The starting design was a helical minibinder of 66 residues that lay across several strands and neighboring loops of its target, a YmaF family protein from Eubacteriales. Every structure and every change in binding described here was predicted by computation, and none was measured.

Target sequence: MYARNKQPDHDQRPHVHEYRNETSVDDRHRHRMEGITGPVVQVGNSHIHYLCGSTSFDDGHRHFYTDYTGPARYSRDDSHFHEYNGYVAHAGDPLHVHKYHDKTGPAIYSHFY

Starting binder: DPREEFVEALKEIMPEMAKHMDEEGLDLFFEMAIYLYPILTGEKIEPEKMTKENFKKFLKAFKKIQ

Structure prediction before any mutation:
Amino acid sequence: MYARNKQPDHDQRPHVHEYRNETSVDDRHRHRMEGITGPVVQVGNSHIHYLCGSTSFDDGHRHFYTDYTGPARYSRDDSHFHEYNGYVAHAGDPLHVHKYHDKTGPAIYSHFY
Amino acid sequence: DPREEFVEALKEIMPEMAKHMDEEGLDLFFEMAIYLYPILTGEKIEPEKMTKENFKKFLKAFKKIQ
């Protein structure tokens, strides 16, 4: 039997994060981004998550997005979050993009058998 | 092949998203679908047994949280 220990910079438990943000204002509007990330992707002694989806419907359109978060950032209570930033895909008339930059919520753990 | 089933489901339920994704994106979204399926649908199923109808159920739930 192996004792399970959490490394300082690595969460070995399977999990995902919720995220919610508003994009930059461009073309006189903005959109909401909201969803759940993919599972852990290990990178060195940390991890990142994939995220994809479409924005809220505003100004007659949506924007698609795909991205990776940055590495885990741990808080005082050993919970963690990830920063993420980027651009949504072009859409709208005239064609445009929006920027986003925010933090995920805390980890949502699940047990898979 | 569950990956092919997923891509077919994606093209039916979220055609604009499917057009946006390259092969790497499709691989990542497929892995995401496998992982999140029980969380979003409340059902457990072995990944190798998942069909297009399972993936369509996932994608409909996924769209609702967007």

From the binder's second helix, E16, M17 and H20 gathered around target F64, while M17 also met target G53 and M21 met target C52. On the third helix, L28 rested on target Y50 and Y68, F29 on target C52, M32 on target T37 and G38, and L36 on target V16 and I36. Binder Y35 sat against target P14, H15, V16 and P39, hydrogen bonding to the H15 backbone. Binder P38 and K44 reached target F112 and Y113, respectively.

The fourth helix placed F62 on target C52 and I65 on target G35 and I36. The binder's terminal Q66 hydrogen bonded to target Y65 and to the backbone of target E34 and S54.

The first candidate combined H20->N and M21->Y in the second helix, and predicted affinity decreased. Asparagine kept the histidine's contact with target F64. Tyrosine stayed on target C52, reached F64 and hydrogen bonded to the backbone of target G53 and Y65, while the backbone of binder L28 gained a bond to target Y50. These added contacts did not explain the decline. The starting design remained the current lead.

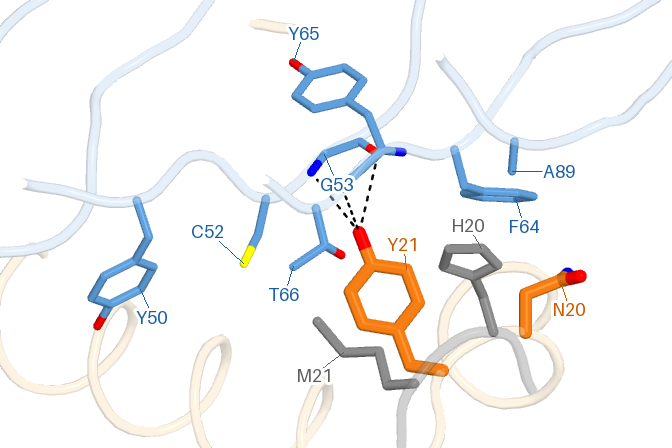
H20->N and M21->Y near target C52, G53, F64 and Y65, with old side chains in gray, new ones in orange and target residues in blue. Each close-up shows one of several predicted models, with close polar atoms joined by dashes; the description keeps to bonds found in a majority of the models.

With E16->F and H20->I, in the same helix, the design was far less likely to bind, by the model. Both original residues had leaned on target F64, but the edited binder could not be placed reliably, leaving no new contacts to interpret. Making both neighbors of that aromatic ring more hydrophobic was evidently not enough.

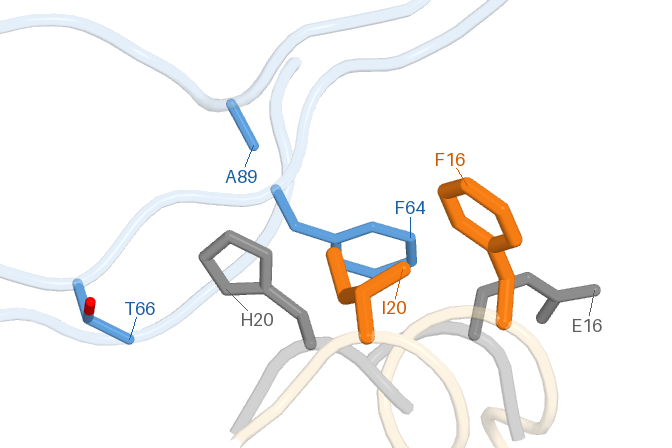
E16->F and H20->I beside target F64, T66 and A89.

The fourth helix received F62->M and I65->L, and the modelled interface deteriorated sharply. Methionine only grazed target C52, where the phenyl ring had rested, and leucine held target I36 but lost G35. Binder Q66 gave up its bond to the target E34 backbone, while its own backbone bonded to target R32. Both edits preserved hydrophobicity, which suggested that shape mattered in this patch.

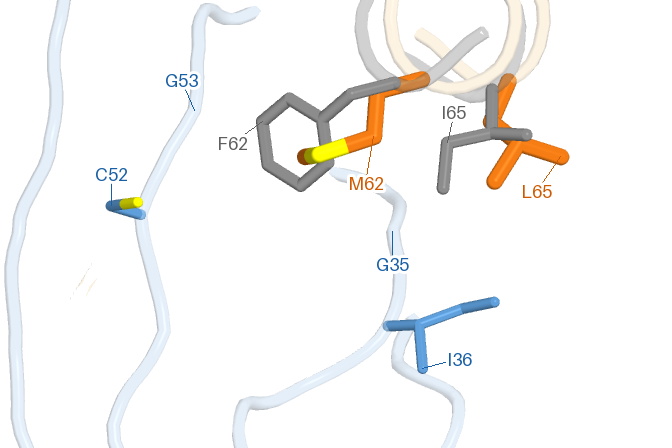
F62->M and I65->L with target G35, I36, C52 and G53.

Made alone, F62->I lowered predicted affinity greatly. Where phenylalanine had met target C52, isoleucine found no lasting partner. Binder M21 also came off C52, and binder Q66 traded its bond to the target E34 backbone for one to the C52 backbone. A shorter, branched side chain probably could not fill the ring's space or support the residues around it.

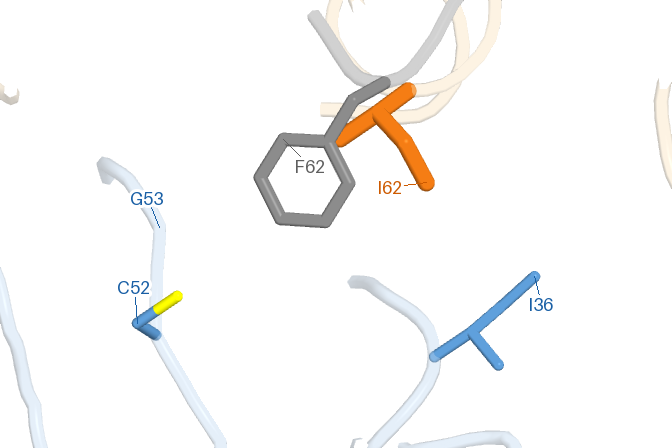
F62->I facing target I36, C52 and G53.

Another candidate paired G25->Y, in the loop before the third helix, with Q66->T at the binder's end, and was computed to be highly unfavorable. Glycine had only brushed target Y50, whereas glutamine had bonded to target E34, S54 and Y65. No dependable arrangement of the complex emerged. Threonine may have been too short for those bonds, or tyrosine too bulky for the loop.

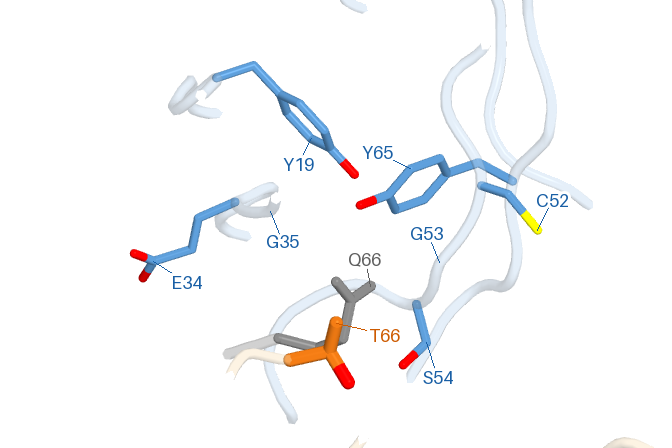
Q66->T among target E34, S54 and Y65.

For F29->I with F62->L, predicted affinity was much lower. The two phenylalanines had converged on target C52 from the third and fourth helices, and without them the binder's position was uncertain. Smaller aliphatic side chains may have left this patch underfilled, although the share of each edit was unknown.

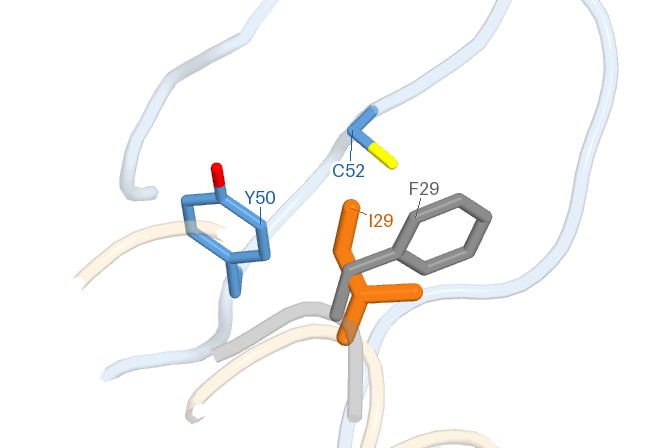
F29->I next to target Y50 and C52.

The single edit I65->P made the design much less likely to bind, by the model. Isoleucine had covered target G35 and I36, and the proline variant gave no trustworthy set of contacts. Proline offers less hydrophobic reach and lacks a backbone amide hydrogen, so it may have both uncovered that strand and disturbed the end of the fourth helix.

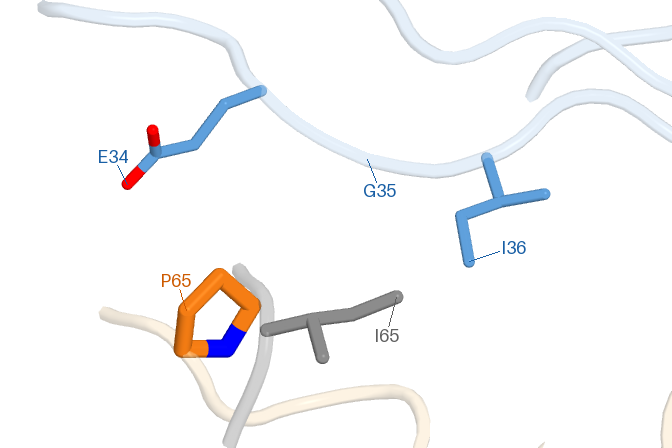
I65->P alongside target E34, G35 and I36.

When E24->K at the end of the second helix was joined by L28->P early in the third, predicted affinity increased. Glutamate had skimmed target Y68, and lysine made no persistent contact. Proline kept target Y50 but left Y68. The backbone of binder G25 gained a hydrogen bond to target Y50, while binder I65 slipped off target G35. Proline is often tolerated in a helix's first turn and may have settled the preceding loop, but the charge reversal could also have contributed. This candidate became the current lead.

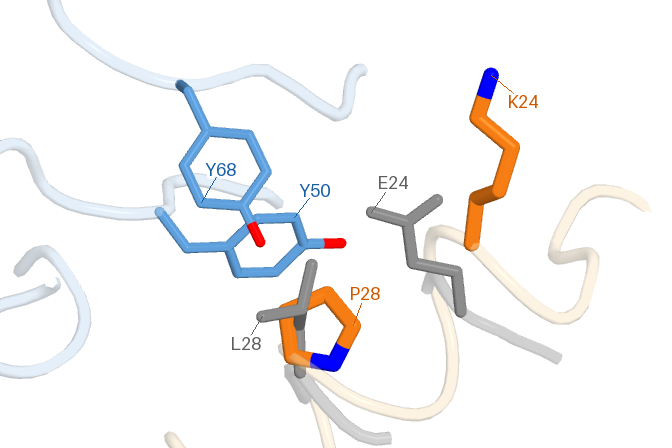
E24->K and L28->P near target Y50 and Y68.

On that background, M21->L was computed to be unfavorable. The side chain's contact moved from target C52 to T66, and binder P28 picked up target Y68. In these surroundings, branched leucine may have been less able than flexible methionine to reach C52.

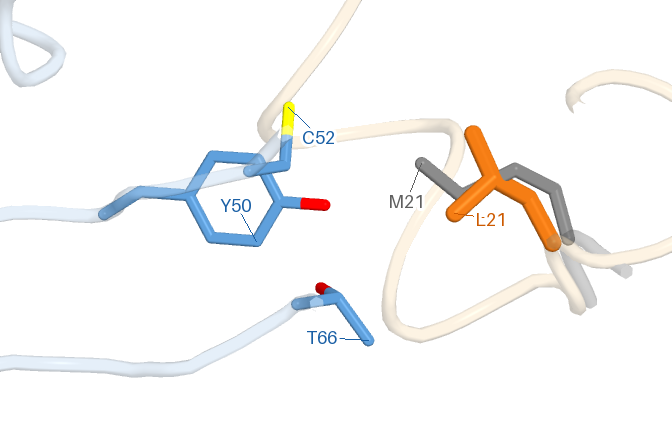
M21->L with target Y50, C52 and T66.

At the binder's terminus, Q66->D brought a large decrease in predicted affinity. In the current lead, glutamine bonded to target Y65 and the S54 backbone, whereas aspartate made only glancing contact with target R32, S54 and R62. New packing of binder F62 on target G53 and binder I65 on target G35 did not compensate. Aspartate is shorter and lacks glutamine's side-chain hydrogen bond donor, which plausibly accounted for the loss.

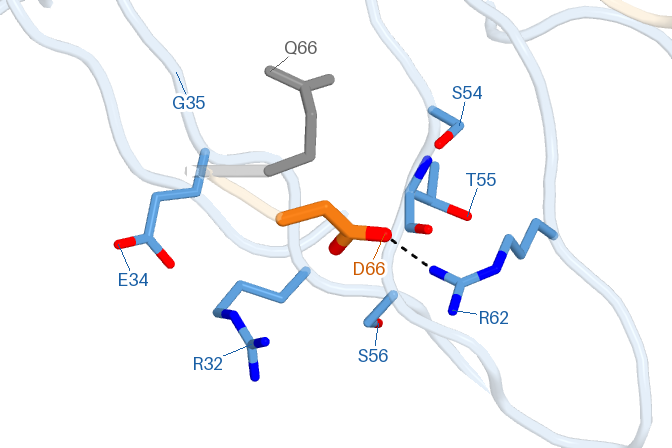
Q66->D near target R32, S54 and R62.

The next candidate carried H20->F together with M21->L, and the modelled interface improved. Histidine had touched only target F64, but phenylalanine spread over target F64, Y65, T66 and A89, and leucine now stayed on target C52. Binder F29 gained target Y50, and binder F62 shifted from target C52 to G53. Binder M32 also left C52, and binder G25 lost its bond to Y50. Since M21->L alone had been unfavorable, the broad phenyl ring was the likely source of the gain, perhaps helped by a better fit for leucine beside it. Both edits entered the current lead.

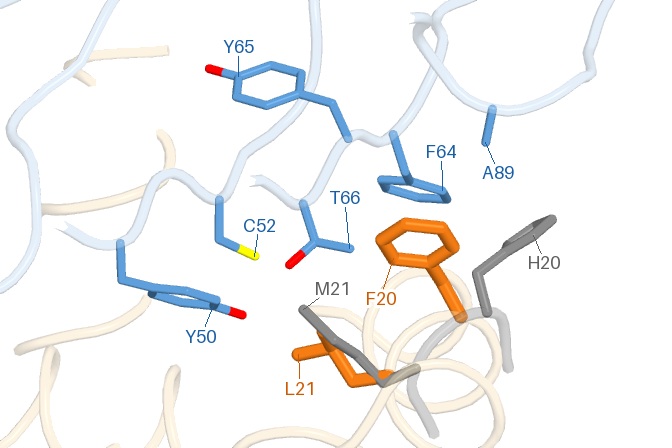
H20->F and M21->L against target C52, F64, Y65, T66 and A89.

Combining F20->I with I65->S left predicted affinity far lower. Isoleucine retained target F64 but surrendered Y65, T66 and A89, and serine lost target I36 and scarcely reached E34. Binder L21 and L36 came away from target C52 and V16, respectively, although binder P28 gained target Y68 and binder Q66 bonded to target Y65. Hydrophobic coverage shrank at both edited sites, so either could have been responsible.

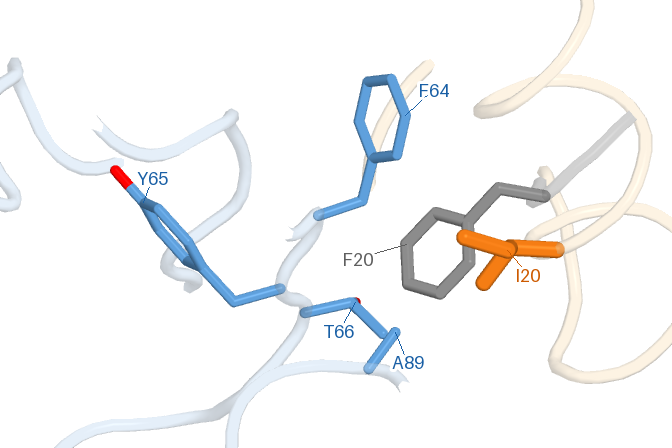
F20->I over target F64, Y65, T66 and A89.

After F62->Y in the fourth helix, predicted affinity was essentially unchanged. Packing against target G53 gave way to a hydrogen bond with the target C52 backbone. Set beside the isoleucine, methionine and leucine candidates, this suggested that the aromatic ring was the useful feature and the hydroxyl brought no net benefit. The current lead kept phenylalanine.

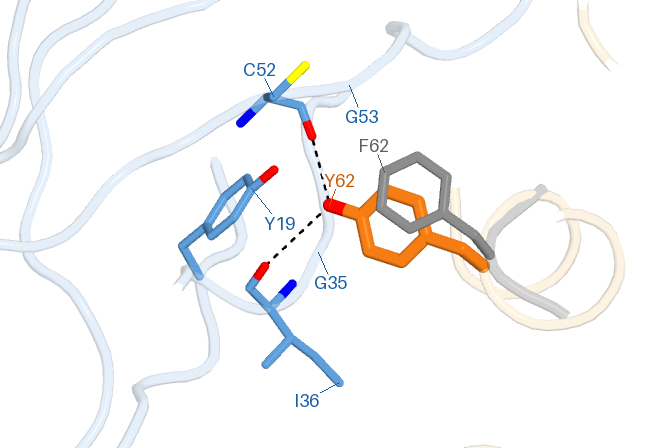
F62->Y beside target I36, C52 and G53.

With K24->S at the end of the second helix, the design was less likely to bind, by the model. Lysine and serine each made only marginal contact with target T66, so the contacts offered no explanation. Lysine's charge or its greater preference for helices may have mattered.

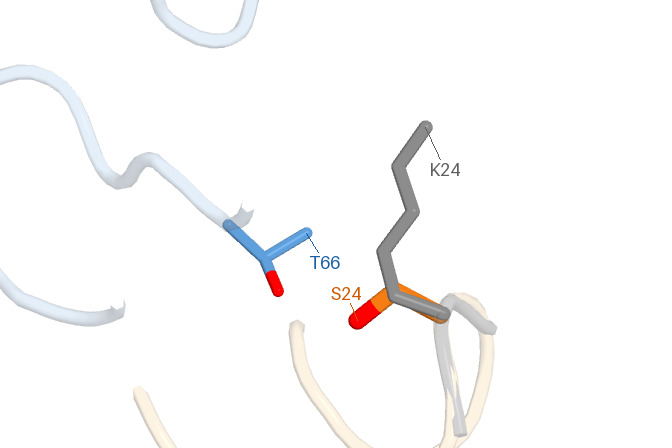
K24->S near target T66.

In the loop after the third helix, K44->Y gave higher predicted affinity. Tyrosine lay against target F112, as lysine had in the current lead. Nearby, the backbone of binder Y35 gained a hydrogen bond to target Y113, and binder P38 settled against the same residue. An aromatic partner for F112 may have helped hold the target's tail along the binder. The edit was carried into the current lead.

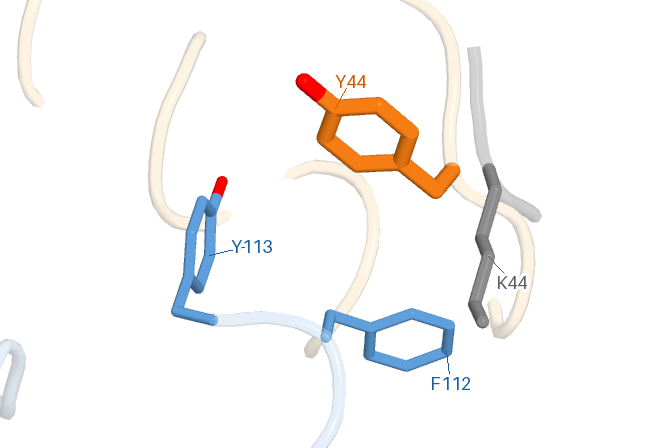
K44->Y with target F112 and Y113.

Introducing P28->Y and I65->F together caused the modelled interface to deteriorate greatly. Tyrosine kept target Y50 and added packing and a hydrogen bond with target Y68, while phenylalanine covered target G35 as well as I36. Binder Y35 gained packing on target H15, and binder Q66 bonded to target E34 and Y65. However, binder M17, F29 and Q66 lost their packing on target C52, Y50 and G53, respectively. The larger rings may have pried the center of the interface apart, though neither edit was tested alone.

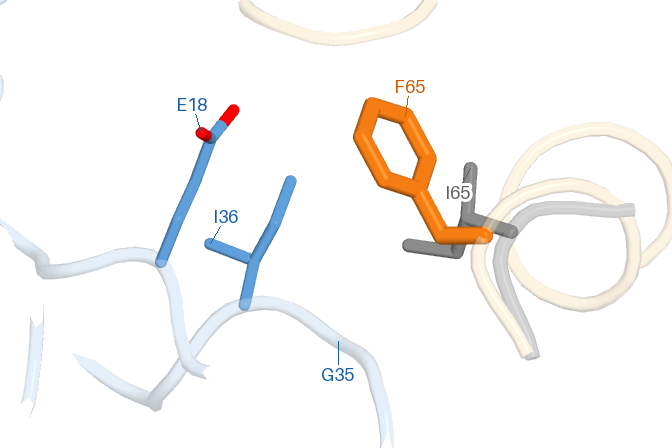
I65->F facing target E18, G35 and I36.

The best design overall was the one produced by K44->Y, which also carried H20->F, M21->L, E24->K and L28->P. Its predicted affinity was far higher than that of the starting design, and its interface was modelled with confidence.

Final binder: DPREEFVEALKEIMPEMAKFLDEKGLDPFFEMAIYLYPILTGEYIEPEKMTKENFKKFLKAFKKIQ

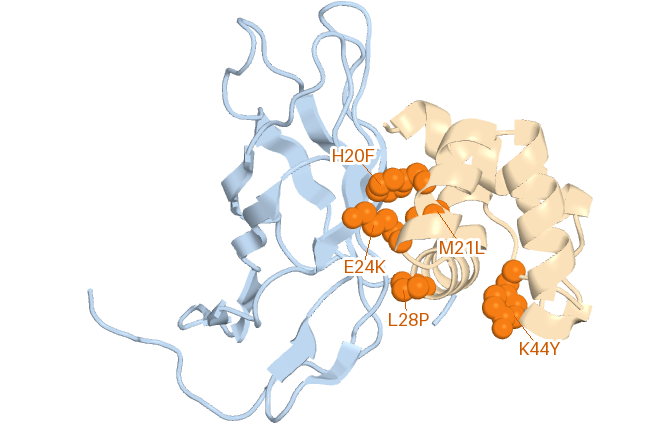
The whole final complex, with the target in pale blue, the binder in pale orange and side chains that differ from the start as orange spheres.

Against this target, the predictions favored a closely fitted hydrophobic surface over the strands bearing Y50, C52 and F64, supplied by binder M17, F20, L21, P28, F29 and M32. Phenylalanine was the preferred residue at binder position 20, and leucine at 21 was favored only in its company. Proline at 28 and lysine at 24 were favored as a pair. At the target's tail, the predictions preferred tyrosine to lysine at binder position 44, with binder P38 and the backbone of binder I34 and Y35 engaging target Y113. Binder Y35 and L36 covered the region around target V16, but were never varied.

At the binder's far end, the predictions favored an aromatic ring at 62, isoleucine at 65 against target I36, and glutamine at 66 to bond with the target backbone. The single edits they argued against most were isoleucine at 62, proline at 65 and aspartate at 66, with a smaller penalty for serine at 24. Isoleucine at 20 and the other replacements at 65 were disfavored only as parts of pairs. Extra bulk or hydrogen bonds did not reliably raise predicted affinity, and were best avoided where they cost the packing around target Y50, C52 and G53.